Researcher: The target is a polyketide cyclase from Mycobacterium.

Target sequence: MSREDEKVTVRQETMIGIPDPPAVYMAIETYLTTLQQHPTADEMMDQILTEDFETGLRGGDMWHGIDGLRAYLSERAEFFDERNQLKAILSLSPSPTGDVEVSTRLDFFMRRWKPPSPTSEEFTGTAFHTWKIRSLDGELRIATLIIDGFANLNEHARRLIASPVLGEDVEE

Starting minibinder: MSLKEEIKKLIYDVYKLKYIIVQKLYAEKQINEKNEELIRELKKIIDRLKQLLKELPSGNTTQEQVDELKEKFDKVVEKYN

Folding the sequences together gives this model.
Amino acid sequence: MSREDEKVTVRQETMIGIPDPPAVYMAIETYLTTLQQHPTADEMMDQILTEDFETGLRGGDMWHGIDGLRAYLSERAEFFDERNQLKAILSLSPSPTGDVEVSTRLDFFMRRWKPPSPTSEEFTGTAFHTWKIRSLDGELRIATLIIDGFANLNEHARRLIASPVLGEDVEE
Amino acid sequence: MSLKEEIKKLIYDVYKLKYIIVQKLYAEKQINEKNEELIRELKKIIDRLKQLLKELPSGNTTQEQVDELKEKFDKVVEKYN
């Protein structure tokens, strides 16, 4: 029996903002891998982000648009060897506006070198994000990236990141 | 289908499998953590039952104690299913 036999009208109503989980995963992975390569804001805006993109800590001030993105990327410039491993899509929720709200868990690694040190500092941890993903002309773009919290931070990462959490964002 | 379109479809199919595997691994982790907790609960029940057996000849074991542990075990079975 073909899946085309499913009721089209009901599927269309529930498909407003219905995520295609592999496409959502691909969009998020593309953002993360591109970010690791030290892109310009224009490169990010071209095919990955919406013009009104915003990002920041939940409850904090936000970087907005291309100017905010330039500032955000500039603050990240000192880090290298960045690796981000998306460990789970924790939830996908459609919305009336057509955006998809996505919660994720990832593990990160990055380095920073402060001369004249003989070694670089390594930063490791787990990050939790909420993303809003928008479909534009049949392609997914990221409209919002909120940092919800961290876990499993090593000492350097704890010093770098204000809160939230110290090991007691624990549920194991 | 053009070669460009074929490559784009293959990229999507590769990401689709990667997504499936990532989500399966996460689900298995959640199941494993739940099962480890259940194993710890079962160990406690076993330890208590063995103690009740040890105390039985001295008259210090009651039917009510056994019934309580059976109820705890039934709840673990319910959680597992």

Modeller: All structures and changes in binding discussed here are computed predictions, not measurements.

Researcher: What does binder Y15, in helix 1, touch, and how does Y15M fare?

Modeller: The starting design has no reliable placement on the target, so Y15 has no assignable partners. Y15M is predicted to diminish binding. Methionine trades the aromatic ring and hydroxyl for a flexible, nonpolar chain, but the pose stays uncertain and no contact explains the loss.

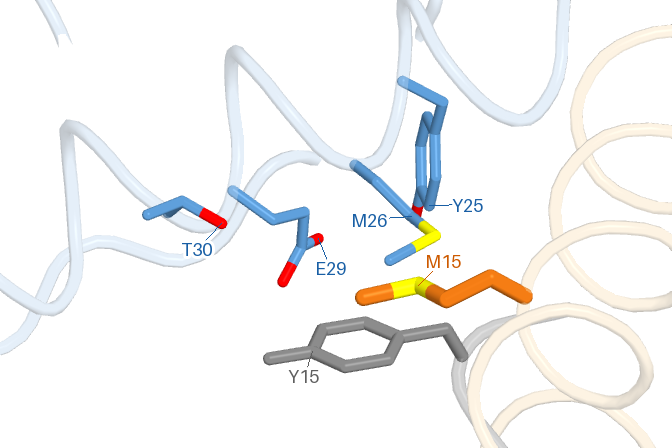
Y15M near target Y25, M26, E29 and T30, with the old side chain gray, the new one orange and target residues blue. The close-ups each come from a single predicted structure, whose polar contacts are dashed; the text follows the consensus of the predictions, so the two can differ.

Researcher: What about Y26I, further along that helix?

Modeller: Binder Y26 also lacks defined partners, and the substitution is predicted to be deleterious. The binder remains unplaced. Isoleucine's side chain cannot form hydrogen bonds, which might matter here.

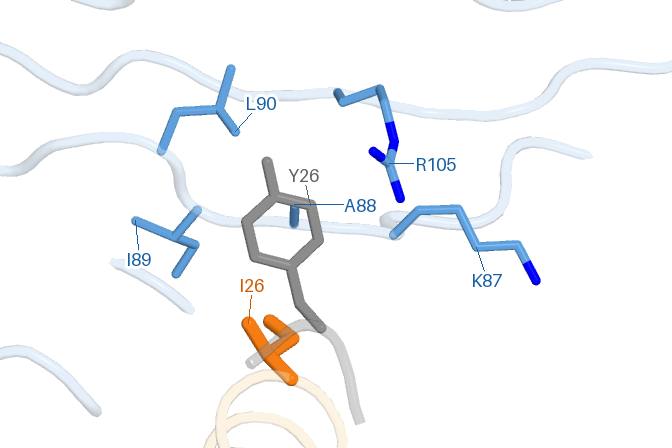
Y26I with target K87, A88, I89, L90 and R105.

Researcher: Suppose position 15 takes a charge, with Y15D?

Modeller: That is predicted to diminish binding, with no dependable pose before or after. Aspartate is short and a poor helix former, though either is only a possible cause.

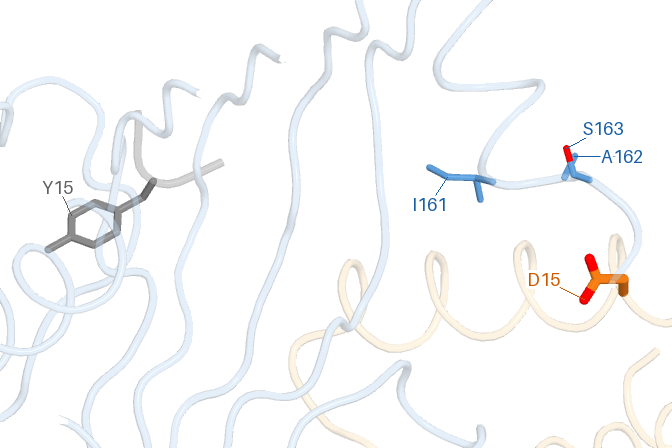
Y15D near target I161, A162 and S163, with the parent overlaid on the new pose.

Researcher: How does K18F, also in helix 1, compare with the parent?

Modeller: The lysine's partners are unknown at this stage. Replacing it is predicted to be deleterious. A hydrophobic ring takes the place of a positive charge without settling the pose, so the charge may be useful.

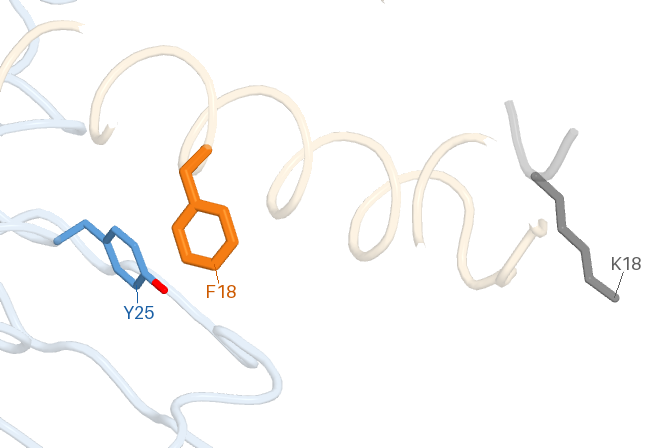
K18F beside target Y25, with the parent superimposed on the new pose.

Researcher: And going from nonpolar to charged, with V22E?

Modeller: Binder V22 lies in helix 1, without established contacts. Glutamate there is predicted to diminish binding. Burying a charge would be costly, but the placement is too doubtful to say that this happens.

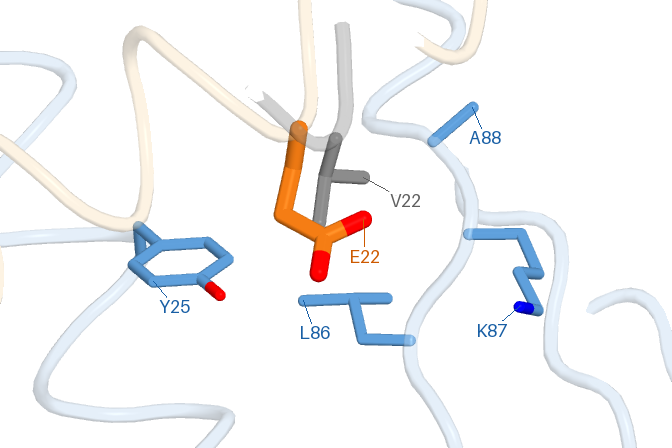
V22E with target Y25, L86, K87 and A88.

Researcher: What does Y19N do, one helical turn back?

Modeller: Binder Y19 cannot yet be paired with any target residue. The substitution is predicted to be deleterious. Asparagine offers polar groups but no ring, and yields no trustworthy interface to interpret.

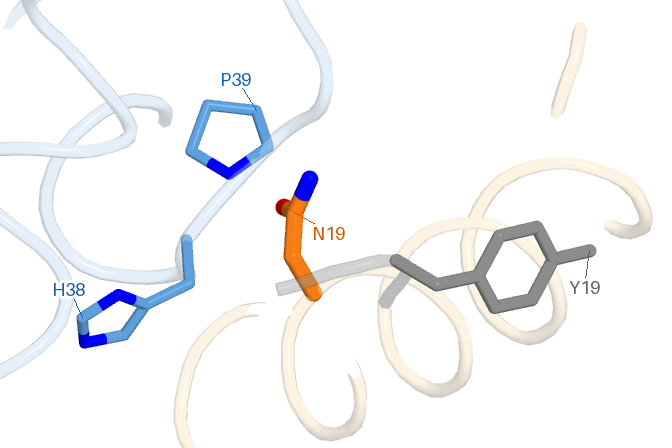
Y19N near target H38 and P39, with the parent laid over the new pose.

Researcher: And a nonpolar residue there, Y19V?

Modeller: Valine is predicted to diminish binding as well. Contacts remain unresolved, but a small hydrophobic side chain seems an inadequate substitute for tyrosine.

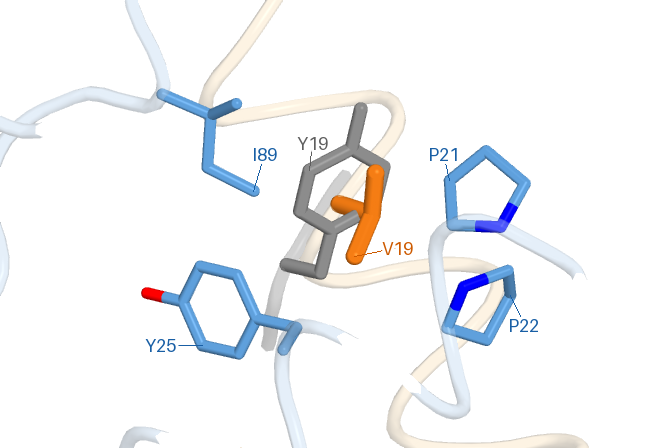
Y19V with target P21, P22, Y25 and I89.

Researcher: What about the same exchange earlier in helix 1, Y12V?

Modeller: What binder Y12 touches is still undetermined, and the variant is predicted to be deleterious. It gains no firm pose. Valine's smaller surface could be a factor.

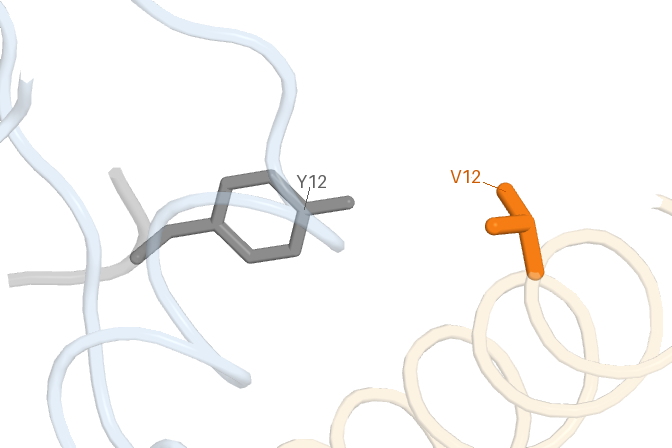
Y12V with the parent overlaid on the new pose and no target residue close enough to draw.

Researcher: How does the polar alternative, Y12N, do?

Modeller: It too is predicted to diminish binding. With the binder still unplaced, I can only infer that an amide does not stand in for tyrosine's phenol group.

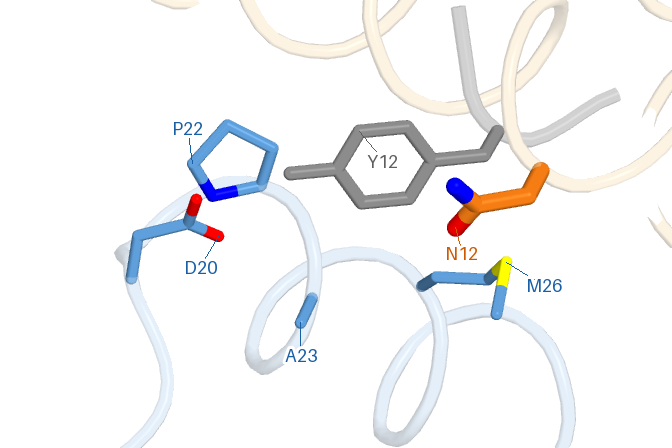
Y12N with target D20, P22, A23 and M26.

Researcher: Back at position 19, what happens with Y19I?

Modeller: Isoleucine is predicted to be deleterious, and the docking stays ambiguous. It is larger than valine, but its branched shape may be a poor replacement for a flat ring.

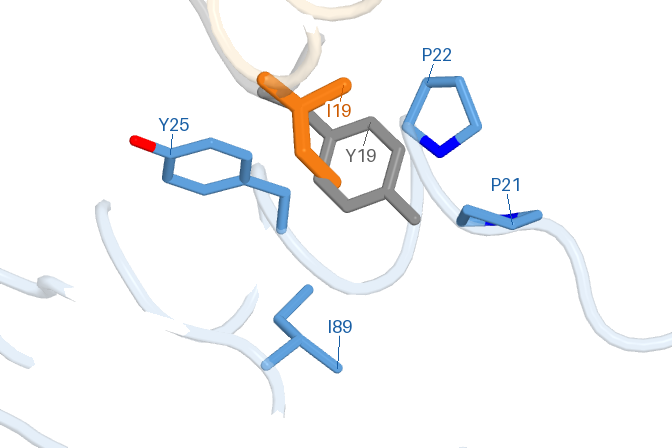
Y19I among target P21, P22, Y25 and I89.

Researcher: Y12W keeps an aromatic side chain. What is the result?

Modeller: Tryptophan is predicted to diminish binding. No credible contacts account for this, though it suggests that position 12 needs something more specific than aromatic bulk.

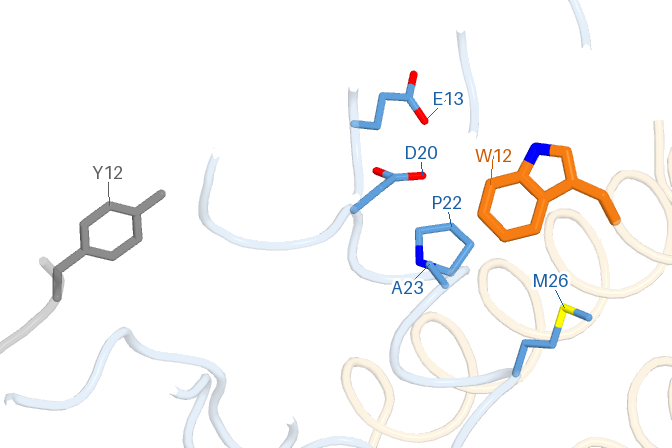
Y12W near target E13, D20, P22, A23 and M26, with the parent superimposed on the new pose.

Researcher: What about Y19A?

Modeller: This substitution is predicted to be deleterious and leaves the placement in doubt. Alanine favors helices, so helix stability alone is unlikely to explain the losses at position 19.

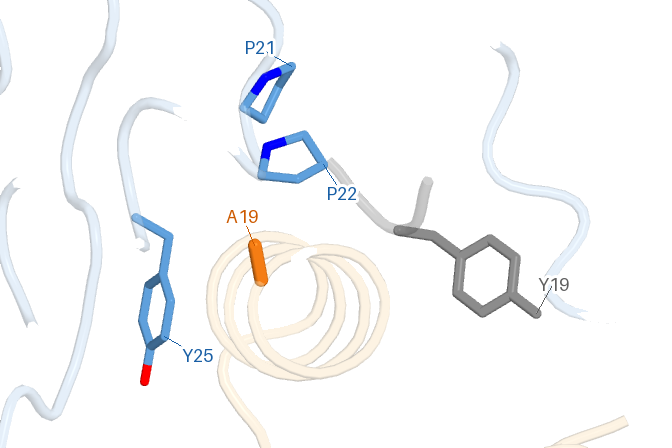
Y19A near target P21, P22 and Y25, with the parent overlaid on the new pose.

Researcher: And Y19S, which retains a hydroxyl?

Modeller: Serine is predicted to diminish binding, again without a clear pose. Every replacement at this position removes the ring, making that the likeliest shared cause.

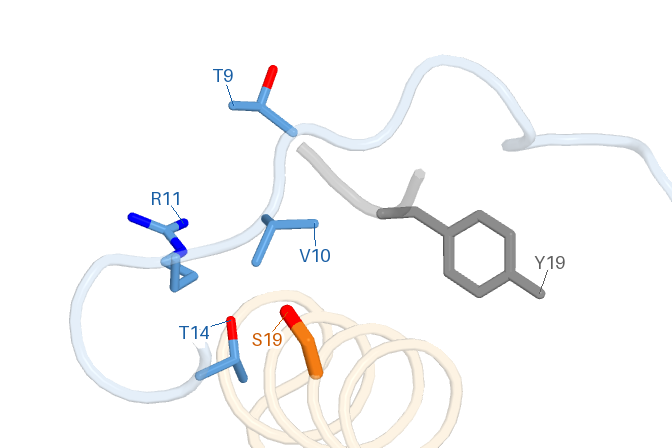
Y19S near target T9, V10, R11 and T14, with the parent laid over the new pose.

Researcher: In binder helix 2, what does E55D do?

Modeller: E55 has no identifiable partner, and the change is predicted to be neutral. Aspartate keeps the negative charge on a shorter chain, which may be why little changes. The pose is still unsettled, and the starting design remains the parent.

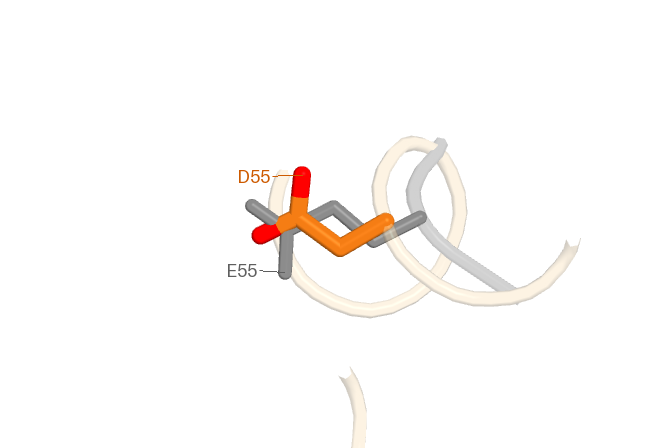
E55D with the parent superimposed on the new pose and no target residue within drawing range.

Researcher: What about K44V, in the same helix?

Modeller: K44 likewise has no assignable contacts. K44V is predicted to boost binding greatly, and this variant becomes the parent. The binder now has a defined pose, with helix 1 against the target, yet V44 itself makes no consistent contact there. Exchanging a long, charged chain for a compact, nonpolar one may alter helix packing or discourage competing poses, but the contacts do not explain the gain.

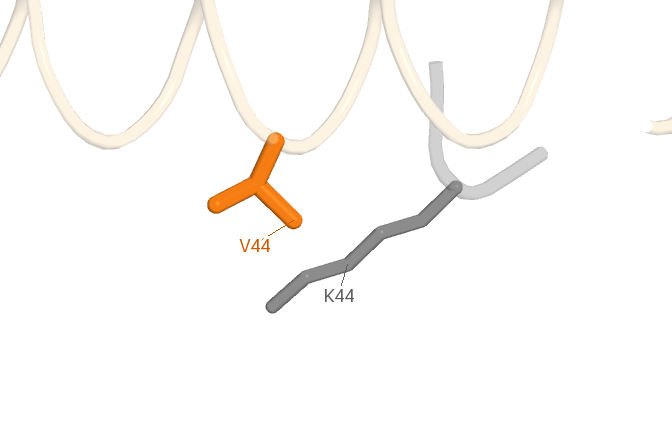
K44V with the previous parent overlaid on the new pose and no target residue near enough to show.

Researcher: With K44V carried forward, how does Y26H fare?

Modeller: In the parent, binder Y26 rests against target A88 and L90, both in a strand. Histidine is predicted to be beneficial, so K44V+Y26H becomes the parent. The pose shifts, and H26 keeps the A88 contact, loses L90 and forms a hydrogen bond to target R105. An unprotonated histidine nitrogen can accept a hydrogen bond from arginine, so this compact polar ring probably suits the site. Isoleucine, tried in the starting design, offers no such acceptor.

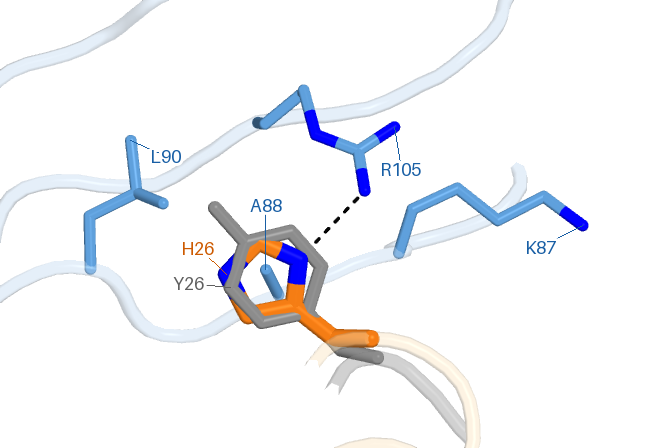
Y26H with target K87, A88, L90 and R105.

Researcher: What does the same exchange do at position 15, Y15H?

Modeller: Binder Y15 now lies against Y25, M26 and E29 on a target helix. Y15H is predicted to be strongly deleterious. H15 touches those same residues, while binder V22 gains contact with target Y25 and binder K29 comes close to target R105. Repulsion between those positive charges may contribute, as may the loss of tyrosine's size and reach.

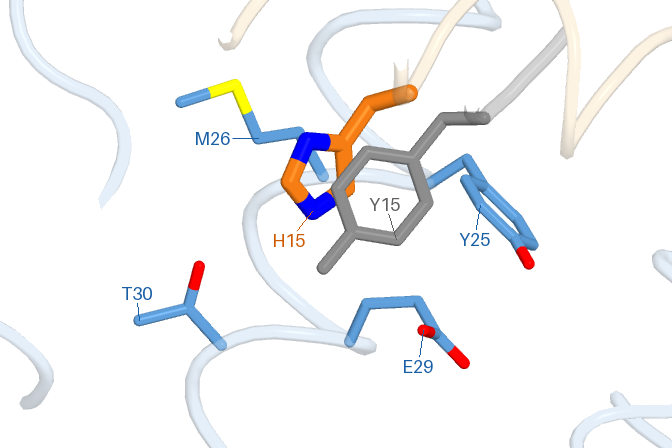
Y15H with target Y25, M26, E29 and T30.

Researcher: And Y15F, which differs from the parent only by the hydroxyl?

Modeller: Starting from the same tyrosine contacts, phenylalanine is predicted to diminish binding sharply. F15 still meets target Y25, M26 and E29, so the contacts leave the drop unexplained. Together with the methionine, aspartate and histidine variants, it suggests that the whole phenol group matters, although no hydrogen bond from Y15 to the target is modelled.

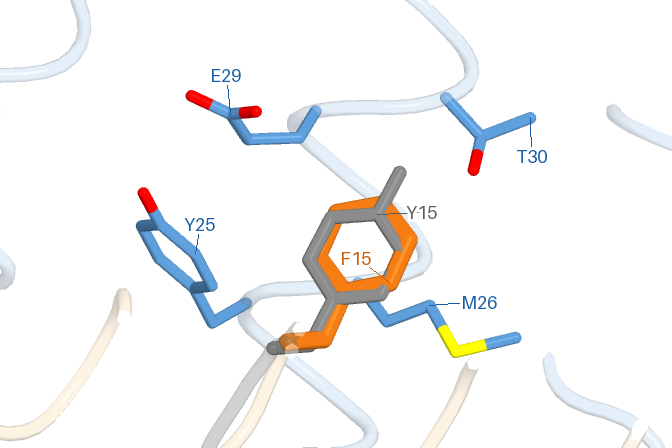
Y15F beside target Y25, M26, E29 and T30.

Researcher: Which design is best overall?

Modeller: K44V+Y26H, which has a confidently modelled interface and is predicted to boost binding greatly over the start.

Its sequence is: MSLKEEIKKLIYDVYKLKYIIVQKLHAEKQINEKNEELIRELKVIIDRLKQLLKELPSGNTTQEQVDELKEKFDKVVEKYN

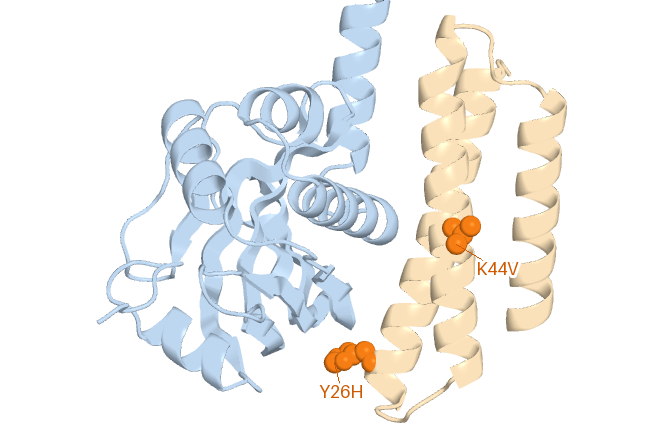
The whole final complex, with the target pale blue, the binder pale orange and the substituted side chains H26 and V44 as orange spheres.

Researcher: What does this target want from a binder?

Modeller: The predictions favor a helix that presents tyrosines for packing, flanked by polar partners. Binder Y12 lies against target D20, P22 and A23 and hydrogen bonds to D20. Binder Y15 covers target Y25, M26 and E29, while binder Y19 nestles among target P21, P22, Y25 and I89.

Around them, binder K16 leans on target P22, and binder K18 both contacts target Y25 and forms a salt bridge with target E29, a dual role suited to a long, positive side chain. Along the target's strands, nonpolar binder V22 meets target K87, and the amide of binder Q23 hydrogen bonds to the backbone of target I89. Binder position 26 favors histidine, touching target A88 and hydrogen bonding to target R105. Outside the interface, valine is favored over lysine at binder position 44.

The predictions argue most strongly against replacing binder Y15, even with a similar ring. They also disfavor the replacements tried for Y12 and Y19, along with K18F, V22E and Y26I, though those comparisons come from designs with uncertain poses.